Designing a nanobody against ribosomal protein bS20

How does a binder grip a helical surface that has no aromatic residues to offer? This site on small ribosomal subunit protein bS20 mixes glycines, alanines and a few larger aliphatic side chains with serines and lysines. A nanobody has to cover the nonpolar parts while leaving the polar groups either partnered or in water.

The target sequence is: MANIKSQLKRIKTNRKATERNKAVKSEVKTAVRRFREAAAEGNGEKVTEALKVASKKLDKAVSKGVIHQNQAANKKSAMAKKAASL

The starting nanobody is: EVQLQASGGGLVQPGGSLRLSCAASGISVGSVFMSWYRQAPGKQREVVATIAVDDITGYQDSVEGRFTISRDMAKNTVYLQMNSLKPEDTAVYFCNAAEFTPRITRYWGQGTQVTVSS

A model of the two together, with the target as the first chain:
Amino acid sequence: MANIKSQLKRIKTNRKATERNKAVKSEVKTAVRRFREAAAEGNGEKVTEALKVASKKLDKAVSKGVIHQNQAANKKSAMAKKAASL
Amino acid sequence: EVQLQASGGGLVQPGGSLRLSCAASGISVGSVFMSWYRQAPGKQREVVATIAVDDITGYQDSVEGRFTISRDMAKNTVYLQMNSLKPEDTAVYFCNAAEFTPRITRYWGQGTQVTVSS
Repeated sequence: MANIKSQLKRIKTNRKATERNKAVKSEVKTAVRRFREAAAEGNGEKVTEALKVASKKLDKAVSKGVIHQNQAANKKSAMAKKAASL
Repeated sequence: EVQLQASGGGLVQPGGSLRLSCAASGISVGSVFMSWYRQAPGKQREVVATIAVDDITGYQDSVEGRFTISRDMAKNTVYLQMNSLKPEDTAVYFCNAAEFTPRITRYWGQGTQVTVSS
């Protein structure tokens, strides 16, 4: 069984991983929201840039194991379709 | 002038495959949003698949996993690979290009008929 120092170290390590994952998810949420805002404005240059940024953050979140590949694929597809319809 | 020439339609049995091509001139397929739309009799034209400037793709739910949009920069051509075709996919398919400047400009090609029937 782990001693008290080993258990405390494990708890601290888990908290840091949780905070990193929360930050990555927050960055993804912000990027997707900014895409929706750009789409509502109807500015093609802003839409293109926001789509690129959100797609990259979604891909990074997948590679870090923070979100599932299917979730990222669904969000990218939805954003690309929304952009195509503007 | 911008021209989009769609081709590759035809008659195919359910479960079959077709590849549509959209040859572009007057624009680069790498600099615009390229999309495939389809229109079935008595229905509104609907987006089927799109590919953005960074190869970000989007698909209608009913075709995802069966259809693949791609582009060939050397040939300035966009493709729609259609697998596992169903009678519900019967429609005229149209190629679309959209320039995303502050004002969004669209160009349409002529349609190509796809018929899925036993």

Residues are numbered sequentially along each chain, not by an antibody convention. Every structure and outcome here comes from computation, and none has been measured. Each round mutates the reference, meaning the best nanobody so far, and is compared with it.

1. What happens when F33I replaces an aromatic ring in CDR1 with a branched side chain? The variant comes out behind in the prediction, and F33 stays. The phenylalanine lies against target L51 and A83, whereas isoleucine meets A83 and A84 and misses L51. CDR3 also loses contacts with target G44 and E45, including the backbone hydrogen bond from binder T101. The ring may therefore help seat the neighbouring loop as well.

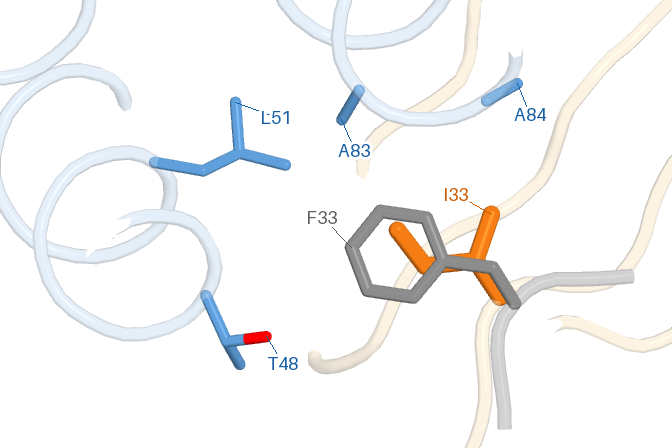
F33I is shown near target T48, L51, A83 and A84, with the old side chain gray, the new one orange and the target's residues blue. Here and below, any dashes link polar atoms that lie close in one sampled model; the text follows the consensus of the predictions, so the two can differ.

2. How do T57W in CDR2 and I104V in CDR3 fare together? The pair comes out behind the reference and is dropped. Tryptophan, for all its size, only grazes target K76, S77 and A80, as threonine does. Binder I104 rests on target G44 and L86, while the shorter valine just brushes G44. That lost packing is a plausible cause, though the mutations are not tested separately.

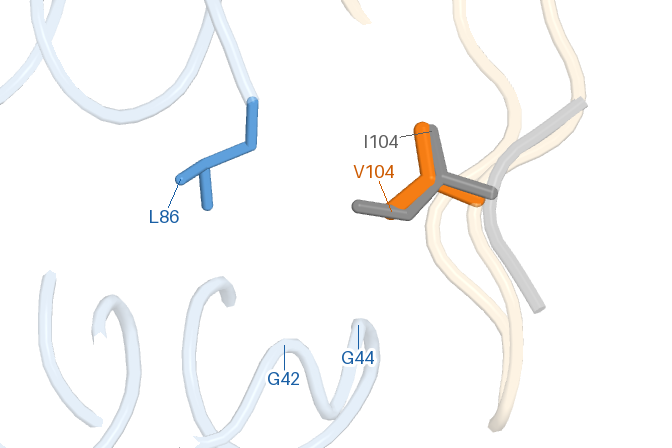
I104V is shown with target G42, G44 and L86.

3. What does T50S do by removing a methyl group from CDR2? In the prediction it comes out behind, so threonine remains. Packing against target A80 and A84 gives way to a hydrogen bond with the A80 backbone. Elsewhere, binder F100 gains a backbone hydrogen bond to target E45, and binder D54 leaves target K52. The new polar contacts apparently do not make up for the nonpolar fit over the alanines.

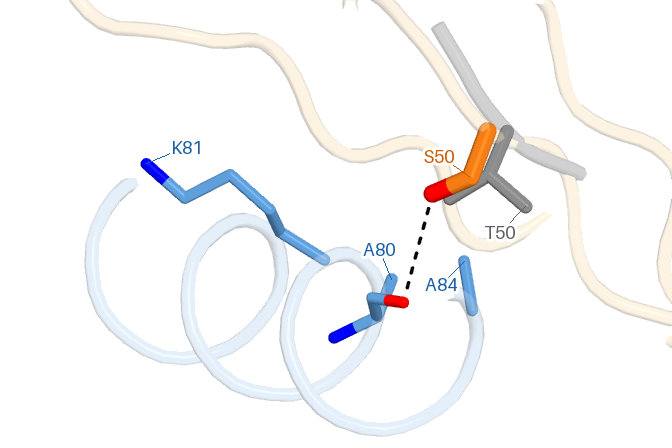
T50S appears beside target A80, K81 and A84.

4. What follows from combining I56K in CDR2 with P102I in CDR3? This design comes out far behind in the prediction and is discarded. In the reference, binder I56 sits on target L51 and S55, and binder P102 on target E45. The variant cannot be placed reliably, so its contacts are unknown. A positive charge beside a leucine, on a lysine-rich face, could be costly, but the loss of proline may also matter.

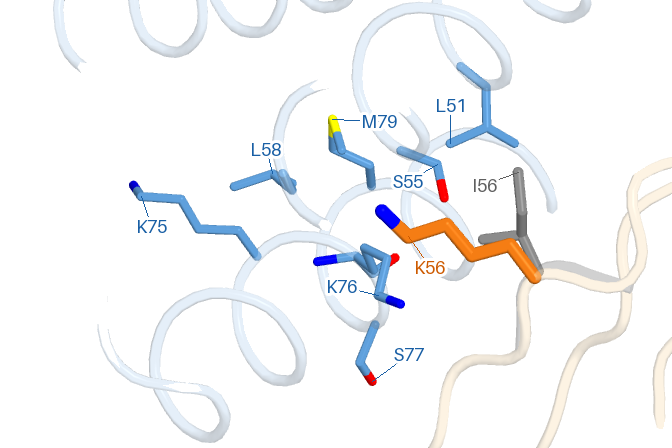
I56K is laid onto the earlier design's pose, near target L51, S55, K75 and K76.

5. How does CDR3 respond to P102D and I104L? The variant comes out behind, leaving the reference unchanged. Aspartate makes only glancing contact with target E45, where proline packs, and it brings a like charge near that glutamate. Leucine keeps the isoleucine's contact with target L86 but not with G44. Either charge repulsion or the altered branching could be responsible.

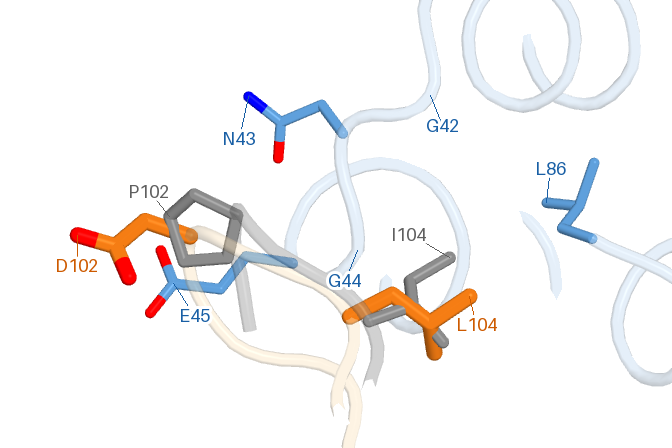
P102D and I104L are drawn with target G42, N43, G44, E45 and L86.

6. What if D54L exchanges a CDR2 carboxylate for a hydrocarbon? It comes out ahead in the prediction and becomes the reference. Aspartate lies against target K52 without a salt bridge, while leucine reaches both K52 and K56. Binder V53 now meets target L51, and binder F100 gains a backbone hydrogen bond to target E45, although binder Y59 loses its bond to target S77. Lysine carries its charge on a long hydrocarbon stem, which probably makes a suitable surface for leucine.

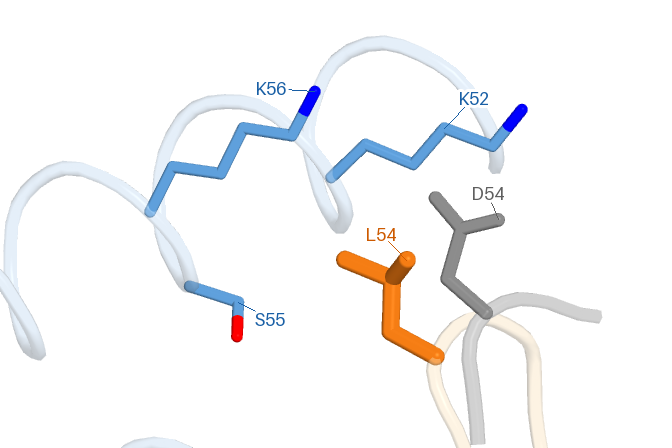
D54L is shown beside target K52, S55 and K56.

7. With L54 in place, what comes of T57W plus F100L in CDR3? Together they come out behind, and neither is kept. Tryptophan again only skims the target. Leucine retains the phenylalanine's contacts with target G44, E45 and A83 but loses target V47, and the salt bridge from binder D61 to target K81 disappears. Shorter reach at binder position 100 may contribute, though this pairing cannot establish it.

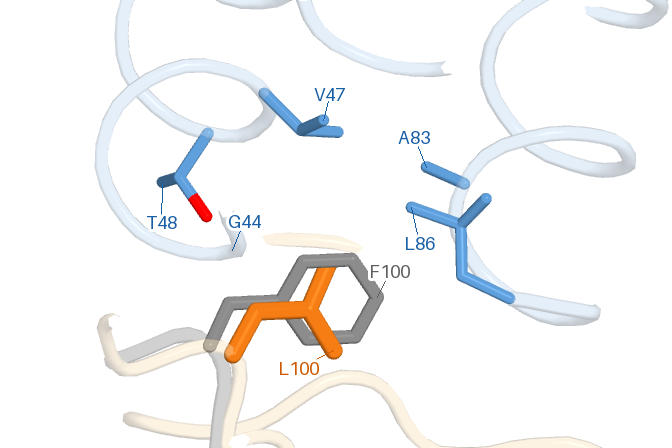
F100L appears among target G44, V47, T48, A83 and L86.

8. What is the effect of I104R alone? The prediction has it coming out far behind, so I104 is retained. Isoleucine covers target G44 and L86, whereas the arginine variant has no dependable modelled placement. A glycine and a leucine side chain offer little to a charged group, which suggests that this spot prefers a compact nonpolar residue.

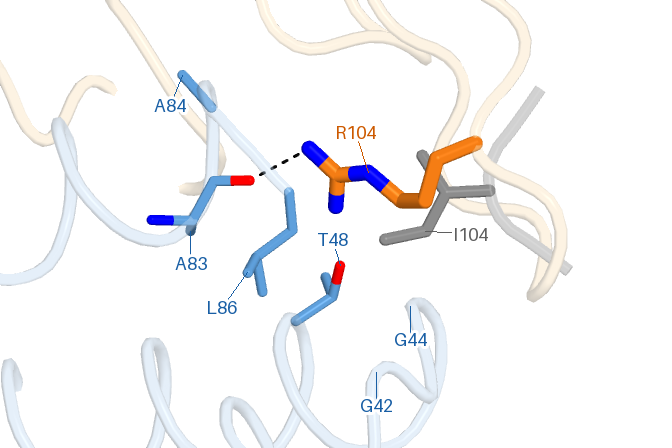
I104R is drawn with target G44, A83, A84 and L86.

9. Where do F33G and L54M leave the design? It comes out far behind in the prediction, and both mutations are set aside. The reference holds F33 against target L51 and A83, and L54 against target K52 and K56, but the variant's position is too uncertain to assign contacts. Removing the ring is the likelier cause, given round 1, although methionine's share is unknown.

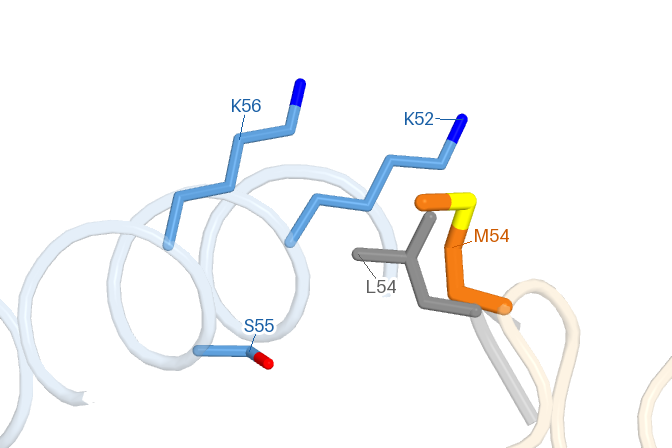
L54M is laid onto the earlier design's pose beside target K52, S55 and K56.

10. What changes when I56T puts a hydroxyl into CDR2? Threonine comes out behind, and isoleucine stays. Binder I56 touches target L51, S55 and K76. Threonine keeps K76 and hydrogen bonds to S55, but gives up L51. Binder Y59 also regains its bond to target S77. As in round 3, added hydrogen bonds seem a poor trade for nonpolar packing.

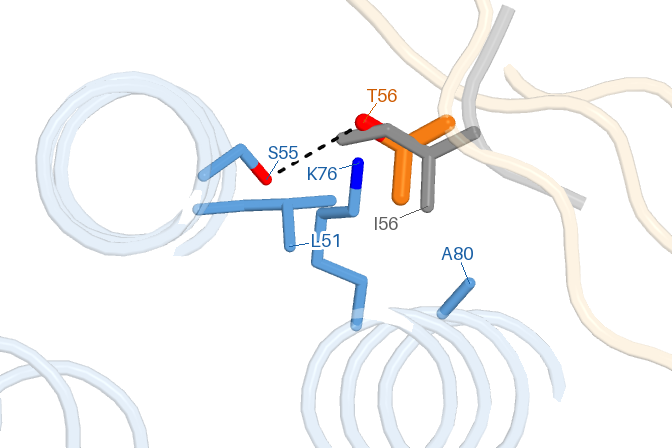
I56T is shown with target L51, S55, K76 and A80.

11. How do the CDR3 mutations P102K and R106H perform? They come out ahead in the prediction, and both join L54 in the reference. Proline rests on target E45, while lysine only brushes the stretch from G42 to E45. Arginine hydrogen bonds to the backbone of target A84 and L86, and histidine keeps only the L86 bond. Binder V53 gains target T48 and binder Y59 regains target S77, but binder F100 loses its bond to target E45. These mixed changes do not clearly explain the gain.

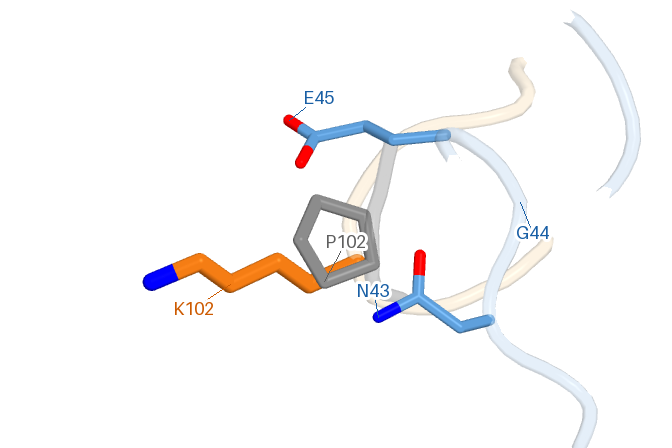
P102K appears next to target N43, G44 and E45.

12. What happens when F100M swaps a rigid ring for a flexible chain? Methionine comes out ahead and is carried forward. It keeps target G44 and V47, lets go of A83 and adds a backbone hydrogen bond with E45. Binder F33 spreads onto target T48 and A84, although some contacts vanish, including the bond from binder Y37 to target A84. A slender side chain that still reaches target V47 may let its neighbours settle more closely.

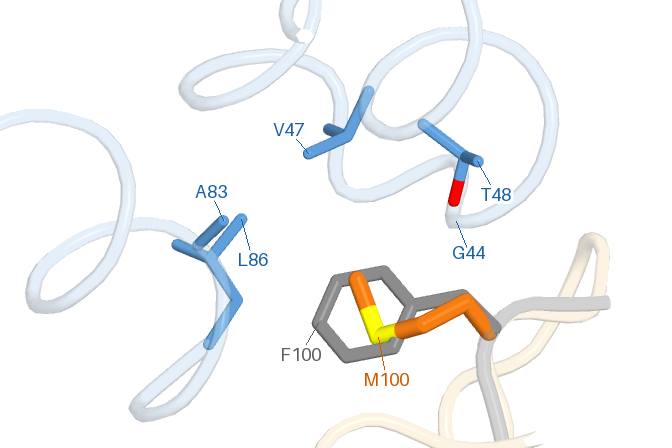
F100M is drawn among target G44, V47, T48, A83 and L86.

13. What does restoring proline through K102P do? The variant comes out about level in the prediction, and the reference keeps K102. Lysine now lies against target N43 and E45, while proline meets only E45. The N43 contact thus seems dispensable. This hints that R106H matters more in round 11, although binder position 100 has changed in between.

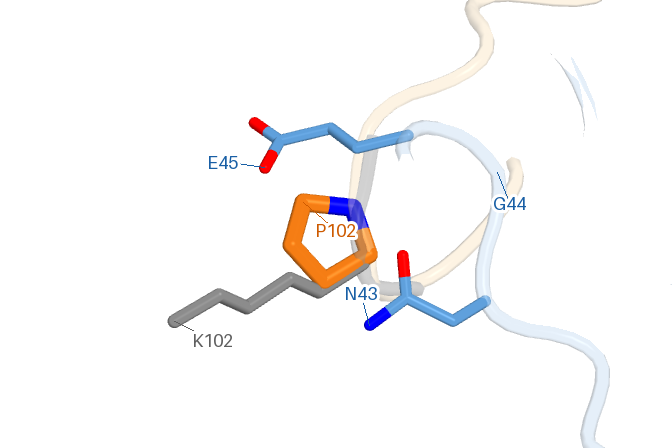
K102P is shown beside target N43, G44 and E45.

14. How does T101H combined with K102R compare? It comes out roughly even with the reference, and neither mutation is adopted. Histidine preserves threonine's backbone hydrogen bond to target G44 and adds another to E45. Arginine only skims target G42 through E45, losing lysine's closer packing. Binder position 101 bonds through its main chain, which may explain the tolerance, though opposing effects could also cancel.

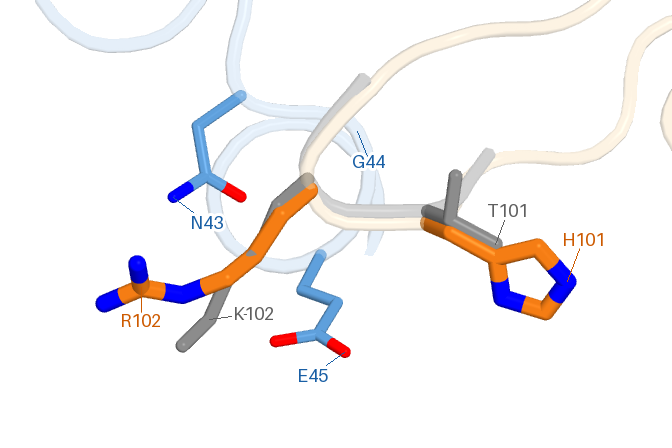
T101H and K102R appear with target N43, G44 and E45.

15. What results from I56F and Y59R in CDR2? The prediction puts this pair behind, so it is dropped. Phenylalanine keeps the isoleucine's contact with target L51 but trades S55 for A80. Arginine makes the same backbone hydrogen bonds to target S77 and K81 as tyrosine. Binder V53 loses target T48 and L51, and binder F33 also loses T48. The bulkier ring may displace these neighbours, but an effect of arginine cannot be excluded.

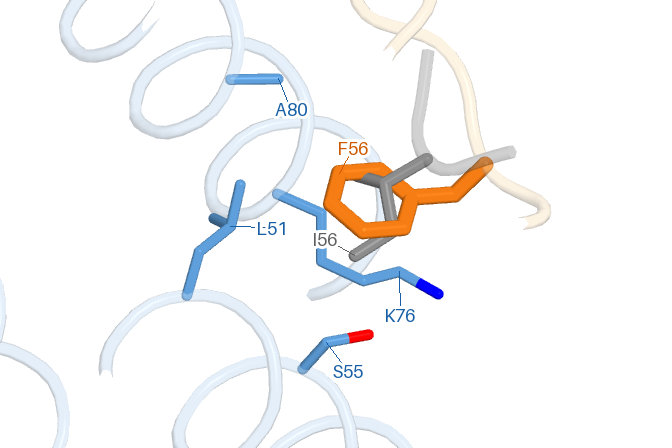
I56F is drawn near target L51, S55, K76 and A80.

16. What if G58Q gives a CDR2 glycine a side chain? The two designs come out about level, and G58 remains. Glutamine lies against target S77, A80 and K81, which glycine scarcely reaches. Meanwhile binder T50 loses target A80, binder F33 loses target T48, and binder I56 shifts from target S55 to K76. The new packing appears to be offset by these losses.

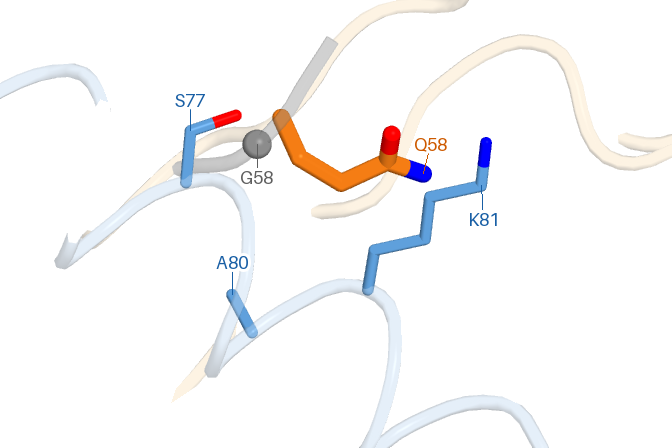
G58Q is shown with target S77, A80 and K81.

17. How does the design fare with I56M and M100Y? It comes out far behind in the prediction, and the reference stands. Methionine at binder position 56 keeps target L51 and S55 and adds K76. Tyrosine keeps target G44 and V47, touches A83 and hydrogen bonds to its backbone, but the backbone bond to E45 is lost. Binder F33 also leaves target T48 and A84. Crowding by tyrosine is possible, yet the contacts do not explain so large a drop or single out either mutation.

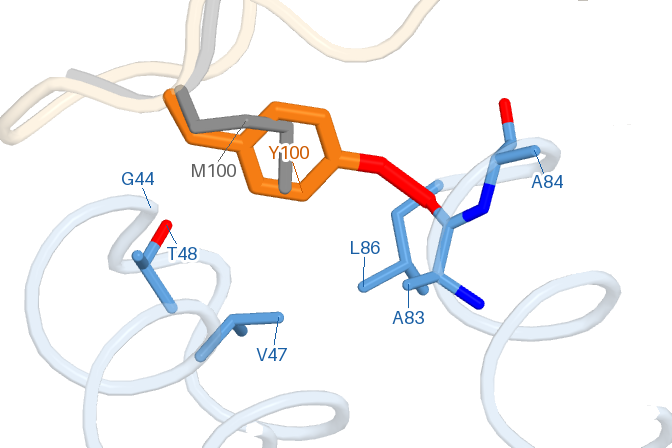
M100Y appears among target G44, V47, T48, A83, A84 and L86.

The best design overall is the reference from round 12. It carries D54L, F100M, P102K and R106H, has a confidently modelled interface, and comes out far ahead of the starting nanobody in the prediction.

Its sequence is: EVQLQASGGGLVQPGGSLRLSCAASGISVGSVFMSWYRQAPGKQREVVATIAVLDITGYQDSVEGRFTISRDMAKNTVYLQMNSLKPEDTAVYFCNAAEMTKRITHYWGQGTQVTVSS

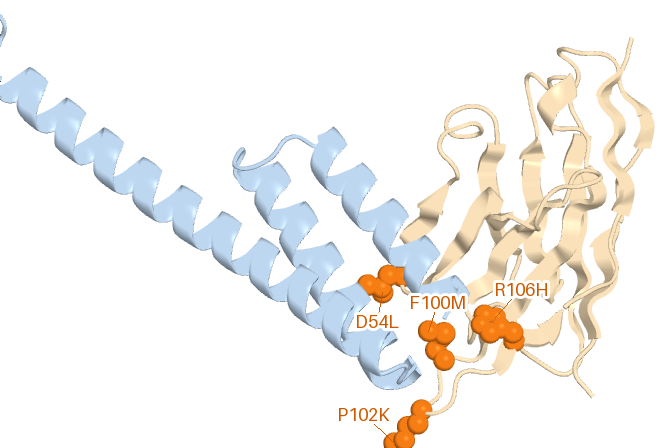
The whole final complex is shown with the target pale blue, the binder pale orange and the side chains that differ from the start as orange spheres.

What, then, does this target want from a binder? The predictions favor closely fitted nonpolar side chains across its helices. Binder F33 supplies an aromatic ring over target T48, L51, A83 and A84, and binder T50 covers target A80 and A84. Binder V53 and I56 gather around target L51, while at binder position 54, against target K52, leucine is preferred to aspartate. In CDR3, the favored residues are a flexible methionine at 100, reaching target G44 and V47, and isoleucine at 104, spanning target G44 and L86.

The modelled hydrogen bonds rely on backbone atoms, linking binder Y59 to target S77 and K81, binder M100 and T101 to target E45 and G44, and binder H106 to target L86. There is some freedom at binder position 102, where lysine and proline fare alike, and at 58, which accepts glutamine.

The predictions argue against removing the ring at binder position 33, charging position 104, or trading packing at 50 or 56 for a hydrogen bond. New aromatic rings at 56, 57 or 100 also call for caution, although they are tried only alongside other mutations.